# Designing a minibinder against RelE

The target is the bacterial addiction module toxin RelE.

Target sequence: MKVIVRAKAKDDIDDLFAWIAKDNSTVAIKMVVNVHAHINRLETDGLAHMGHAGTVAGTLELVVYPYIIVYKVYERREIVIISVVHGARNR

Starting binder: MSEEERDEALRRLDEYPRSKLRVLARLMAWALKMKDPKKRREARRTIREVAEDVVAEYREAVRRVRQ

The predicted pose of the binder on its target:
């Protein structure tokens, strides 16, 4: 599987880093590394669908508490990371 | 495992730490821009600790391939 991180998702990761780092740079660094580690796991065959169905049709959501990685799996064996949002959304 | 298969596995392993180290380099560049010297020192210490973990993971993976 090939993972493509959209510009929006890259900006989201930068934003969450900057937000957390205002209070705790240790947590901010570890969170960003953890988010990237979860994105990288999606490249492994058989793990692309480990997220649950997202609120937007055709998307999957992978929880990296308190954040959610929103992504889509395409037939071309491509994964697009659409956004990374704070999990304050209703489940 | 043949010597050729082992060499190929080692080449693939080099991609793993490179990806994580790029993330850490970006974080270090960000940390250097921090105004608060205490927060800057803490960020640099944390980045170093994570980098050491990445190196340890890489060494372990190489050891398993060379086994």
């Amino acid at each position: 599987m090939k993972v493509i991180v959209r510009a929006k998702a890259k900006d989201d990761i930068d934003d969450l880093f900057a937000w957390i780092a205002k209070d705790n740079s240790t947590v901010a660094i570890k969170m960003v590394v953890n988010v990237h580690a979860h994105i990288n796991r999606l490249e492994t065959d058989g793990l692309a669908h480990m997220g649950h169905a997202g609120t937007v049709a055709g998307t999957l959501e992978l929880v990296v508490y308190p954040y959610i990685i929103v992504y889509k799996v395409y037939e071309r064996r491509e994964i697009v990371i659409i956004s990374v949002v704070h999990g304050a959304r209703n489940r | 495992m043949s010597e050729e298969e082992r060499d190929e596995a080692l080449r693939r392993l080099d991609e793993y730490p490179r990806s994580k180290l790029r993330v850490l380099a970006r974080l270090m560049a960000w940390a250097l821009k921090m105004k608060d010297p205490k927060k800057r020192r803490e960020a640099r210490r944390t980045i170093r600790e994570v980098a050491e973990d990445v190196v340890a993971e890489y060494r372990e993976a190489v050891r398993r391939v060379r086994q």

All structures and outcomes here are computed predictions, not experimental measurements.

## The binder's two helices

With A43->E and I47->L, both in binder helix 2, predicted binding gets worse. One mutation adds a negative charge and the other reshapes a hydrophobic side chain. Neither this variant nor the starting design can be placed reliably on RelE, so contacts offer no explanation.

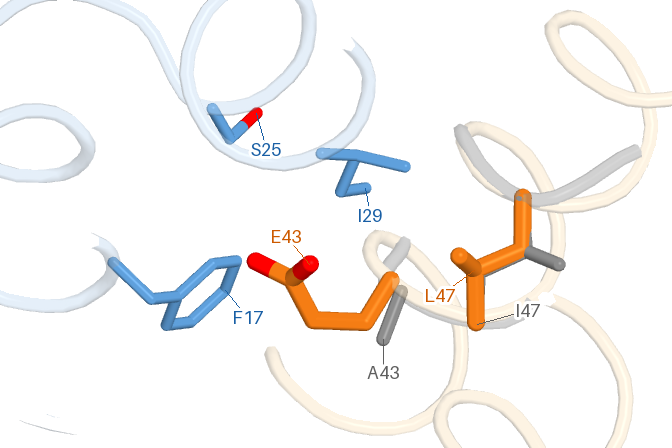
A43->E and I47->L near target F17, S25 and I29, with the old binder overlaid on the new pose, old side chains gray, new ones orange and target residues blue. Dashes in these pictures mark polar contacts in a single prediction; a bond that most other predictions lack is treated as absent in the text.

The pair L27->E and I47->E is a predicted loss for binding. Each helix trades a hydrophobic side chain for an acid, which is generally costly to bury, but the binding mode remains uncertain.

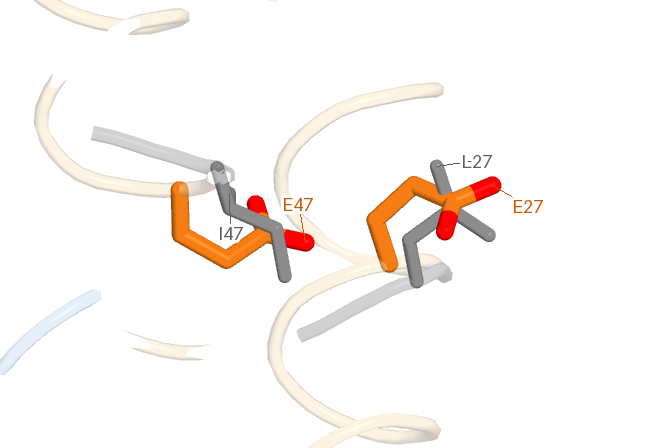
L27->E and I47->E, with the old binder overlaid on the new pose and no target residue close enough to draw.

Carrying W30->E and I47->A, the binder is expected to bind less readily. Helix 1 loses an aromatic ring and helix 2 a branched side chain. The loss of nonpolar surface may matter, although there is no dependable pose to confirm it.

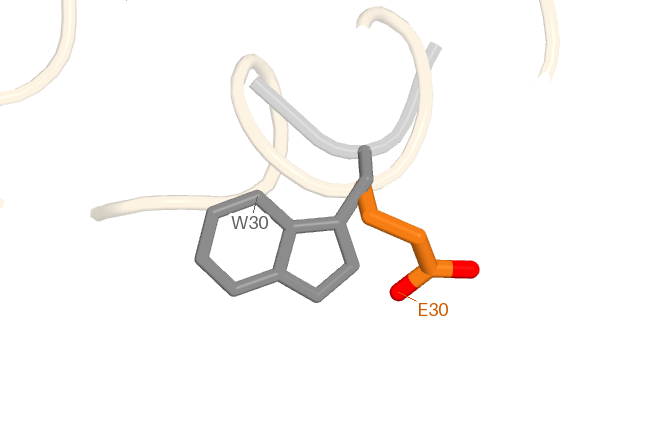
W30->E, with the old binder overlaid on the new pose and no target residue within drawing range.

For L24->H, the predicted outcome is a loss of affinity. A more polar ring replaces leucine in helix 1, and where it would meet RelE is unresolved.

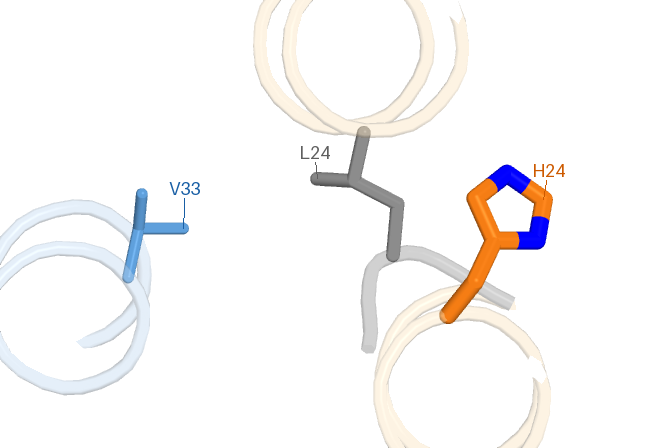
L24->H beside target V33.

The variant with R26->F in helix 1 and A43->E in helix 2 is predicted to bind worse than the start. Both mutations make the binder more negative, but with no settled pose their roles are unclear.

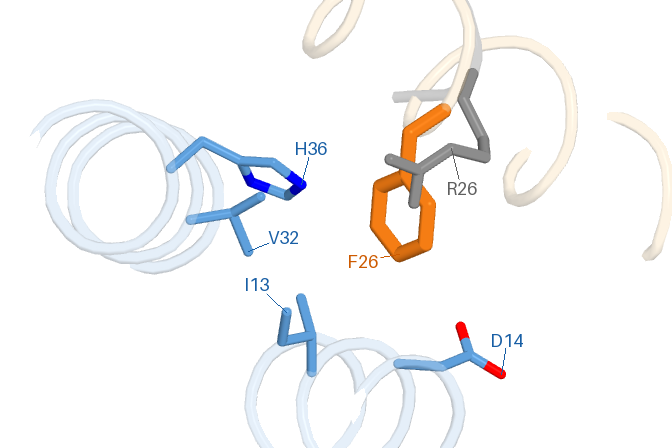
R26->F with target I13, D14, V32 and H36.

When it comes to A43->R, predicted binding stays about where it was. A long, positive side chain here still yields no reliable placement, and the starting sequence remains the best design so far.

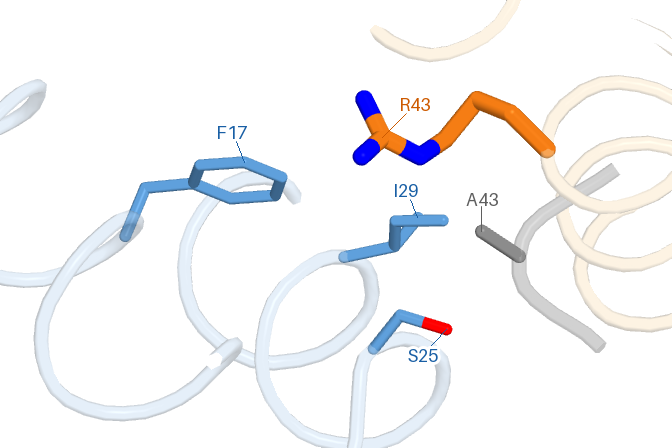
A43->R with target F17, S25 and I29.

## Around target A37 and E43

The pair R12->E and K20->Q is a predicted gain for binding. The binder now adopts a defined pose, with Q20 of helix 1 resting against target A37, while binder E12 has no lasting partner. Neutral glutamine may suit this small nonpolar residue better than lysine does, though neither mutation is tested alone. Both are carried forward.

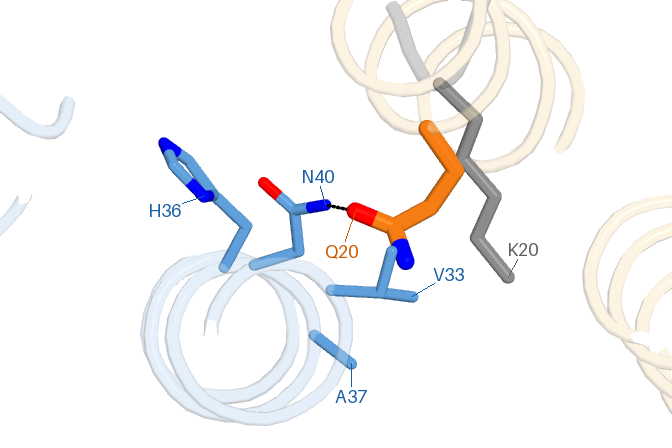
K20->Q with target V33, H36, A37 and N40.

With E15->R, the binder is expected to bind more readily. The old helix 1 glutamate makes no consistent contact, whereas arginine lies against target E43 and forms a salt bridge with it. A like charge has become a complementary one, and R15 joins the best design so far.

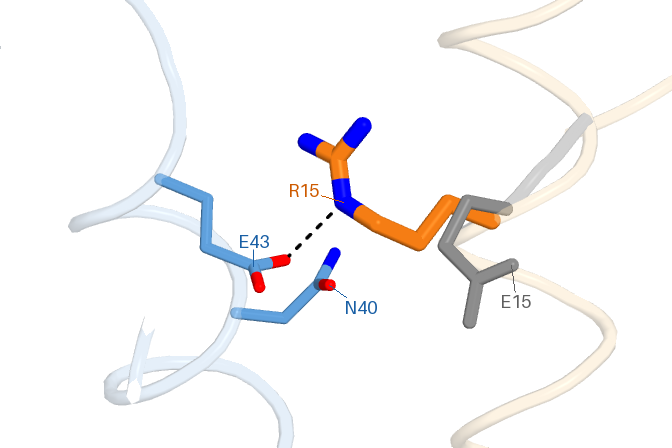
E15->R with target N40 and E43.

For R15->K, the prediction is essentially no change in affinity. Lysine keeps neither the packing nor the salt bridge with target E43, while binder L24 picks up target V33. This suggests that replacing a negative charge with a positive one at position 15 matters more than the particular bridge, though the new contact may compensate. R15 stays.

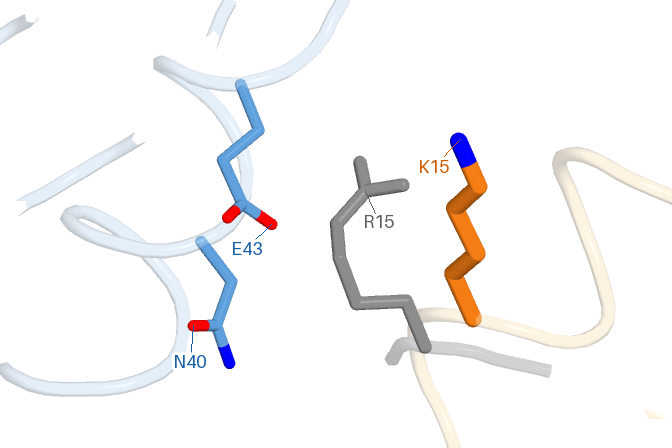
R15->K with target N40 and E43.

Set against the best design so far, the variant with Q20->R and A43->S is predicted to bind worse. In that design, binder Q20 hydrogen-bonds to the backbone of target V33. Arginine keeps the contact with target A37 but loses this bond, and binder Y16 no longer leans on target N40. Position 43 only grazes target S25 and I29 with either side chain, so position 20 is the likelier cause. Neither mutation is kept.

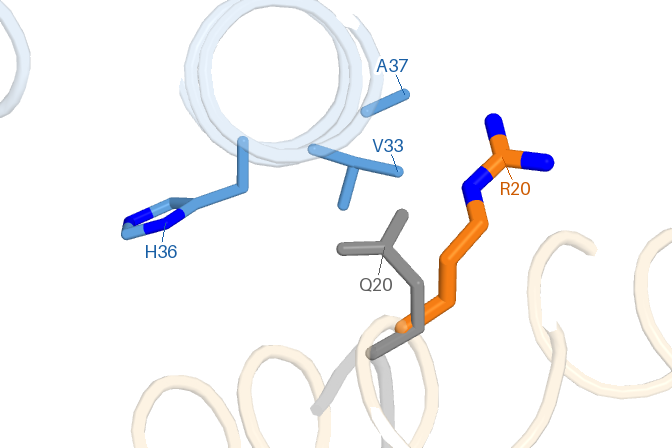
Q20->R with target V33, H36 and A37.

## Around target F17, I29 and V33

With L27->A and A43->V, predicted binding gets much worse. Binder L27 sits against target F17 and I29, and A43 lies at the edge of contact with target S25 and I29. After the mutations there is no reliable pose. Alanine is probably too short to cover this hydrophobic patch, although the bulkier valine could also contribute.

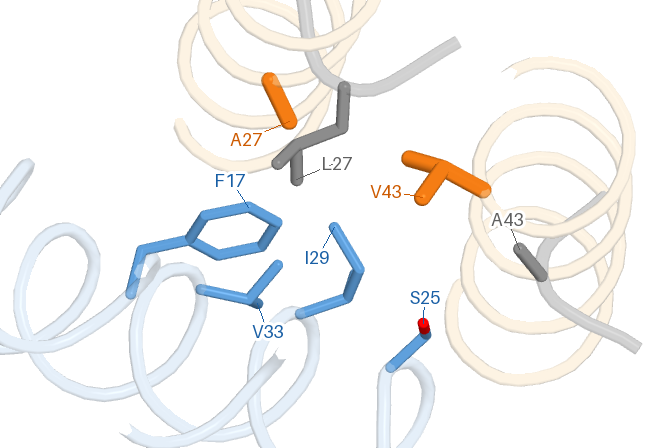
L27->A and A43->V with target F17, S25, I29 and V33.

The pair L27->M and K39->R is a large predicted loss for binding. Methionine retains target F17 and I29 and adds V32. In helix 2, K39 only brushes target S25, whereas arginine hydrogen-bonds to the backbone of target A21 and K22. These added contacts do not explain the loss, a reminder that touching more residues need not improve a design. L27 and K39 stay.

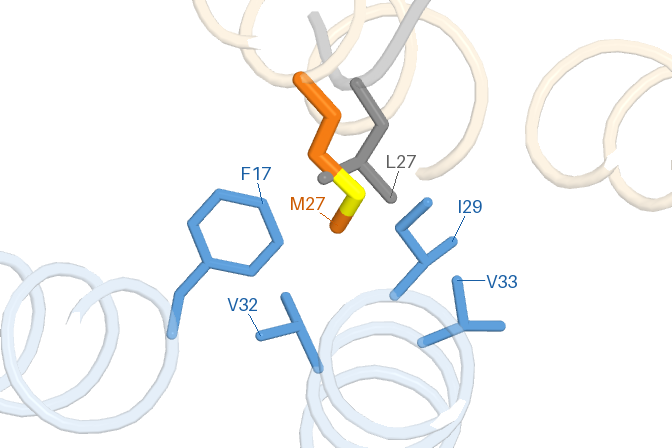
L27->M with target F17, I29, V32 and V33.

Carrying V23->Q, the binder is expected to bind far less readily. This helix 1 valine rests on target H36, and with glutamine the binder loses its defined pose. A plausible reason is that a polar amide enters a largely nonpolar site without partners to replace the water it sheds. The mutation is dropped.

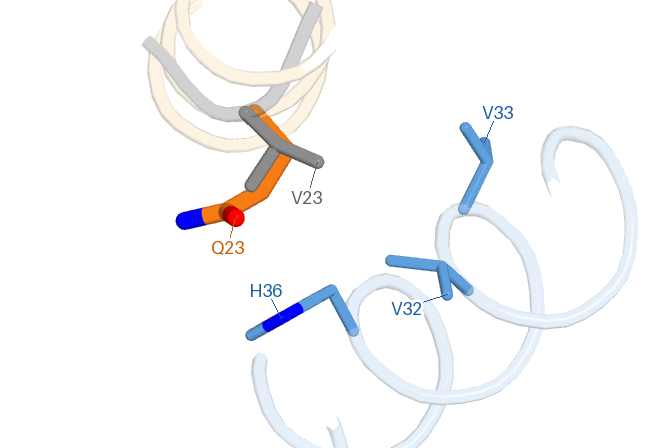
V23->Q with target V32, V33 and H36.

For E8->R with V23->L, the predicted outcome is a gain of affinity. Leucine keeps target H36 and also reaches V32 and V33. Nearby, binder Y16 gains target A37 and binder L27 gains target V32. Position 8, early in helix 1, has no persistent contact before or after in this comparison. Better hydrophobic filling at position 23 is the natural inference, but the charge reversal may help too. Both mutations are carried forward.

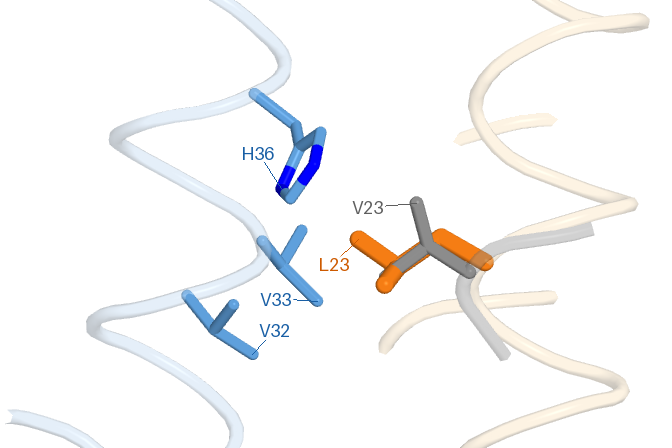
V23->L with target V32, V33 and H36.

## Helix 1 near target N40

The variant with P17->L and S19->A is predicted to bind better than the best design so far. Position 17 has no regular target partner in either form, and position 19 only skims target N40. The new contacts arise elsewhere: binder E12 meets target T44, and binder Q20 hydrogen-bonds to target N40. Leucine and alanine favor helices more than proline and serine do, so the pair may steady helix 1 and position its neighbors. Both are kept.

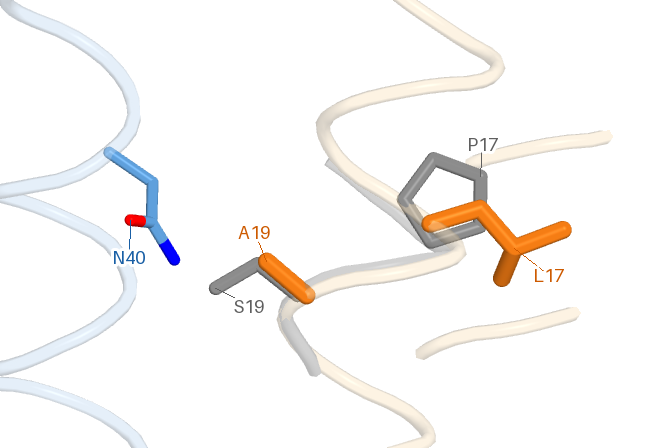
S19->A and P17->L with target N40.

## Helix 2 near target I29

When it comes to I47->V, predicted binding stays about where it was. Both side chains lie against target I29, and binder L27 also contacts I29 in this variant. The site appears to tolerate a branched hydrophobic residue one carbon smaller, but I47 is retained.

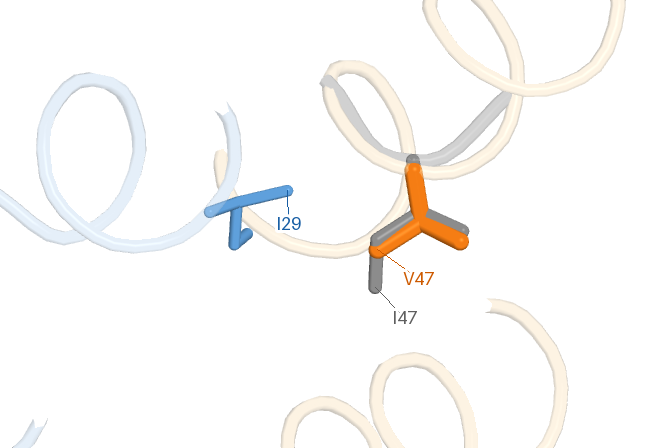
I47->V beside target I29.

## The interface as a whole

The best design overall is: MSEEERDRALRELDRYLRAQLRLLARLMAWALKMKDPKKRREARRTIREVAEDVVAEYREAVRRVRQ

It carries E8->R, R12->E, E15->R, P17->L, S19->A, K20->Q and V23->L. It is predicted to bind far better than the start, and its interface is modelled with confidence.

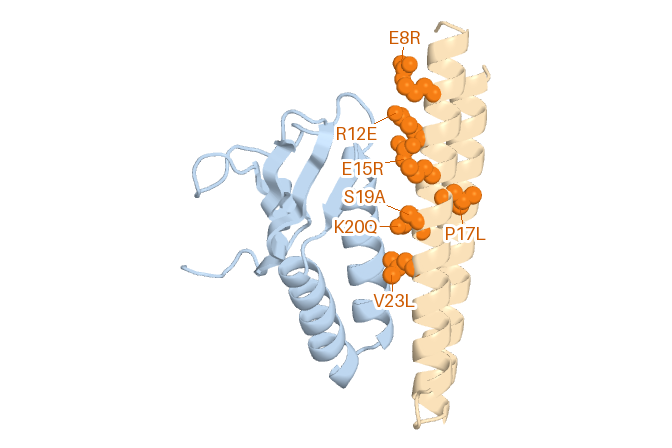
The whole final complex, with the target pale blue, the binder pale orange and side chains that differ from the start as orange spheres.

The predictions favor a binder that covers RelE's exposed hydrophobic residues with sizeable nonpolar side chains. On helix 1, L23 meets target V33 and H36, L27 meets target F17 and V32, and the ring of W30 spans target F17, A21, S25 and I29. On helix 2, isoleucine or valine at 47 covers target I29, and V50 covers target V33. Binder T46 lies against target T26, I29 and K30 and hydrogen-bonds to T26. Positions 46 and 50 are never varied, so their roles rest on the modelled structure alone.

Beside this patch, the favored chemistry turns polar. Binder Y16 and a neutral, hydrogen-bonding Q20 engage target A37 and N40, and binder E12 touches target T44. Positive side chains suit the acids beyond: in the final model, binder R15 forms a salt bridge with target E43, and binder R8 forms one with target D45. Helix-friendly residues at 17 and 19 appear to support this face.

The predictions argue against an acid at binder position 15, glutamine at 23 and histidine at 24. More tentatively, because the evidence comes from paired mutations, they also argue against a positive charge at 20 and against replacing L27 or W30.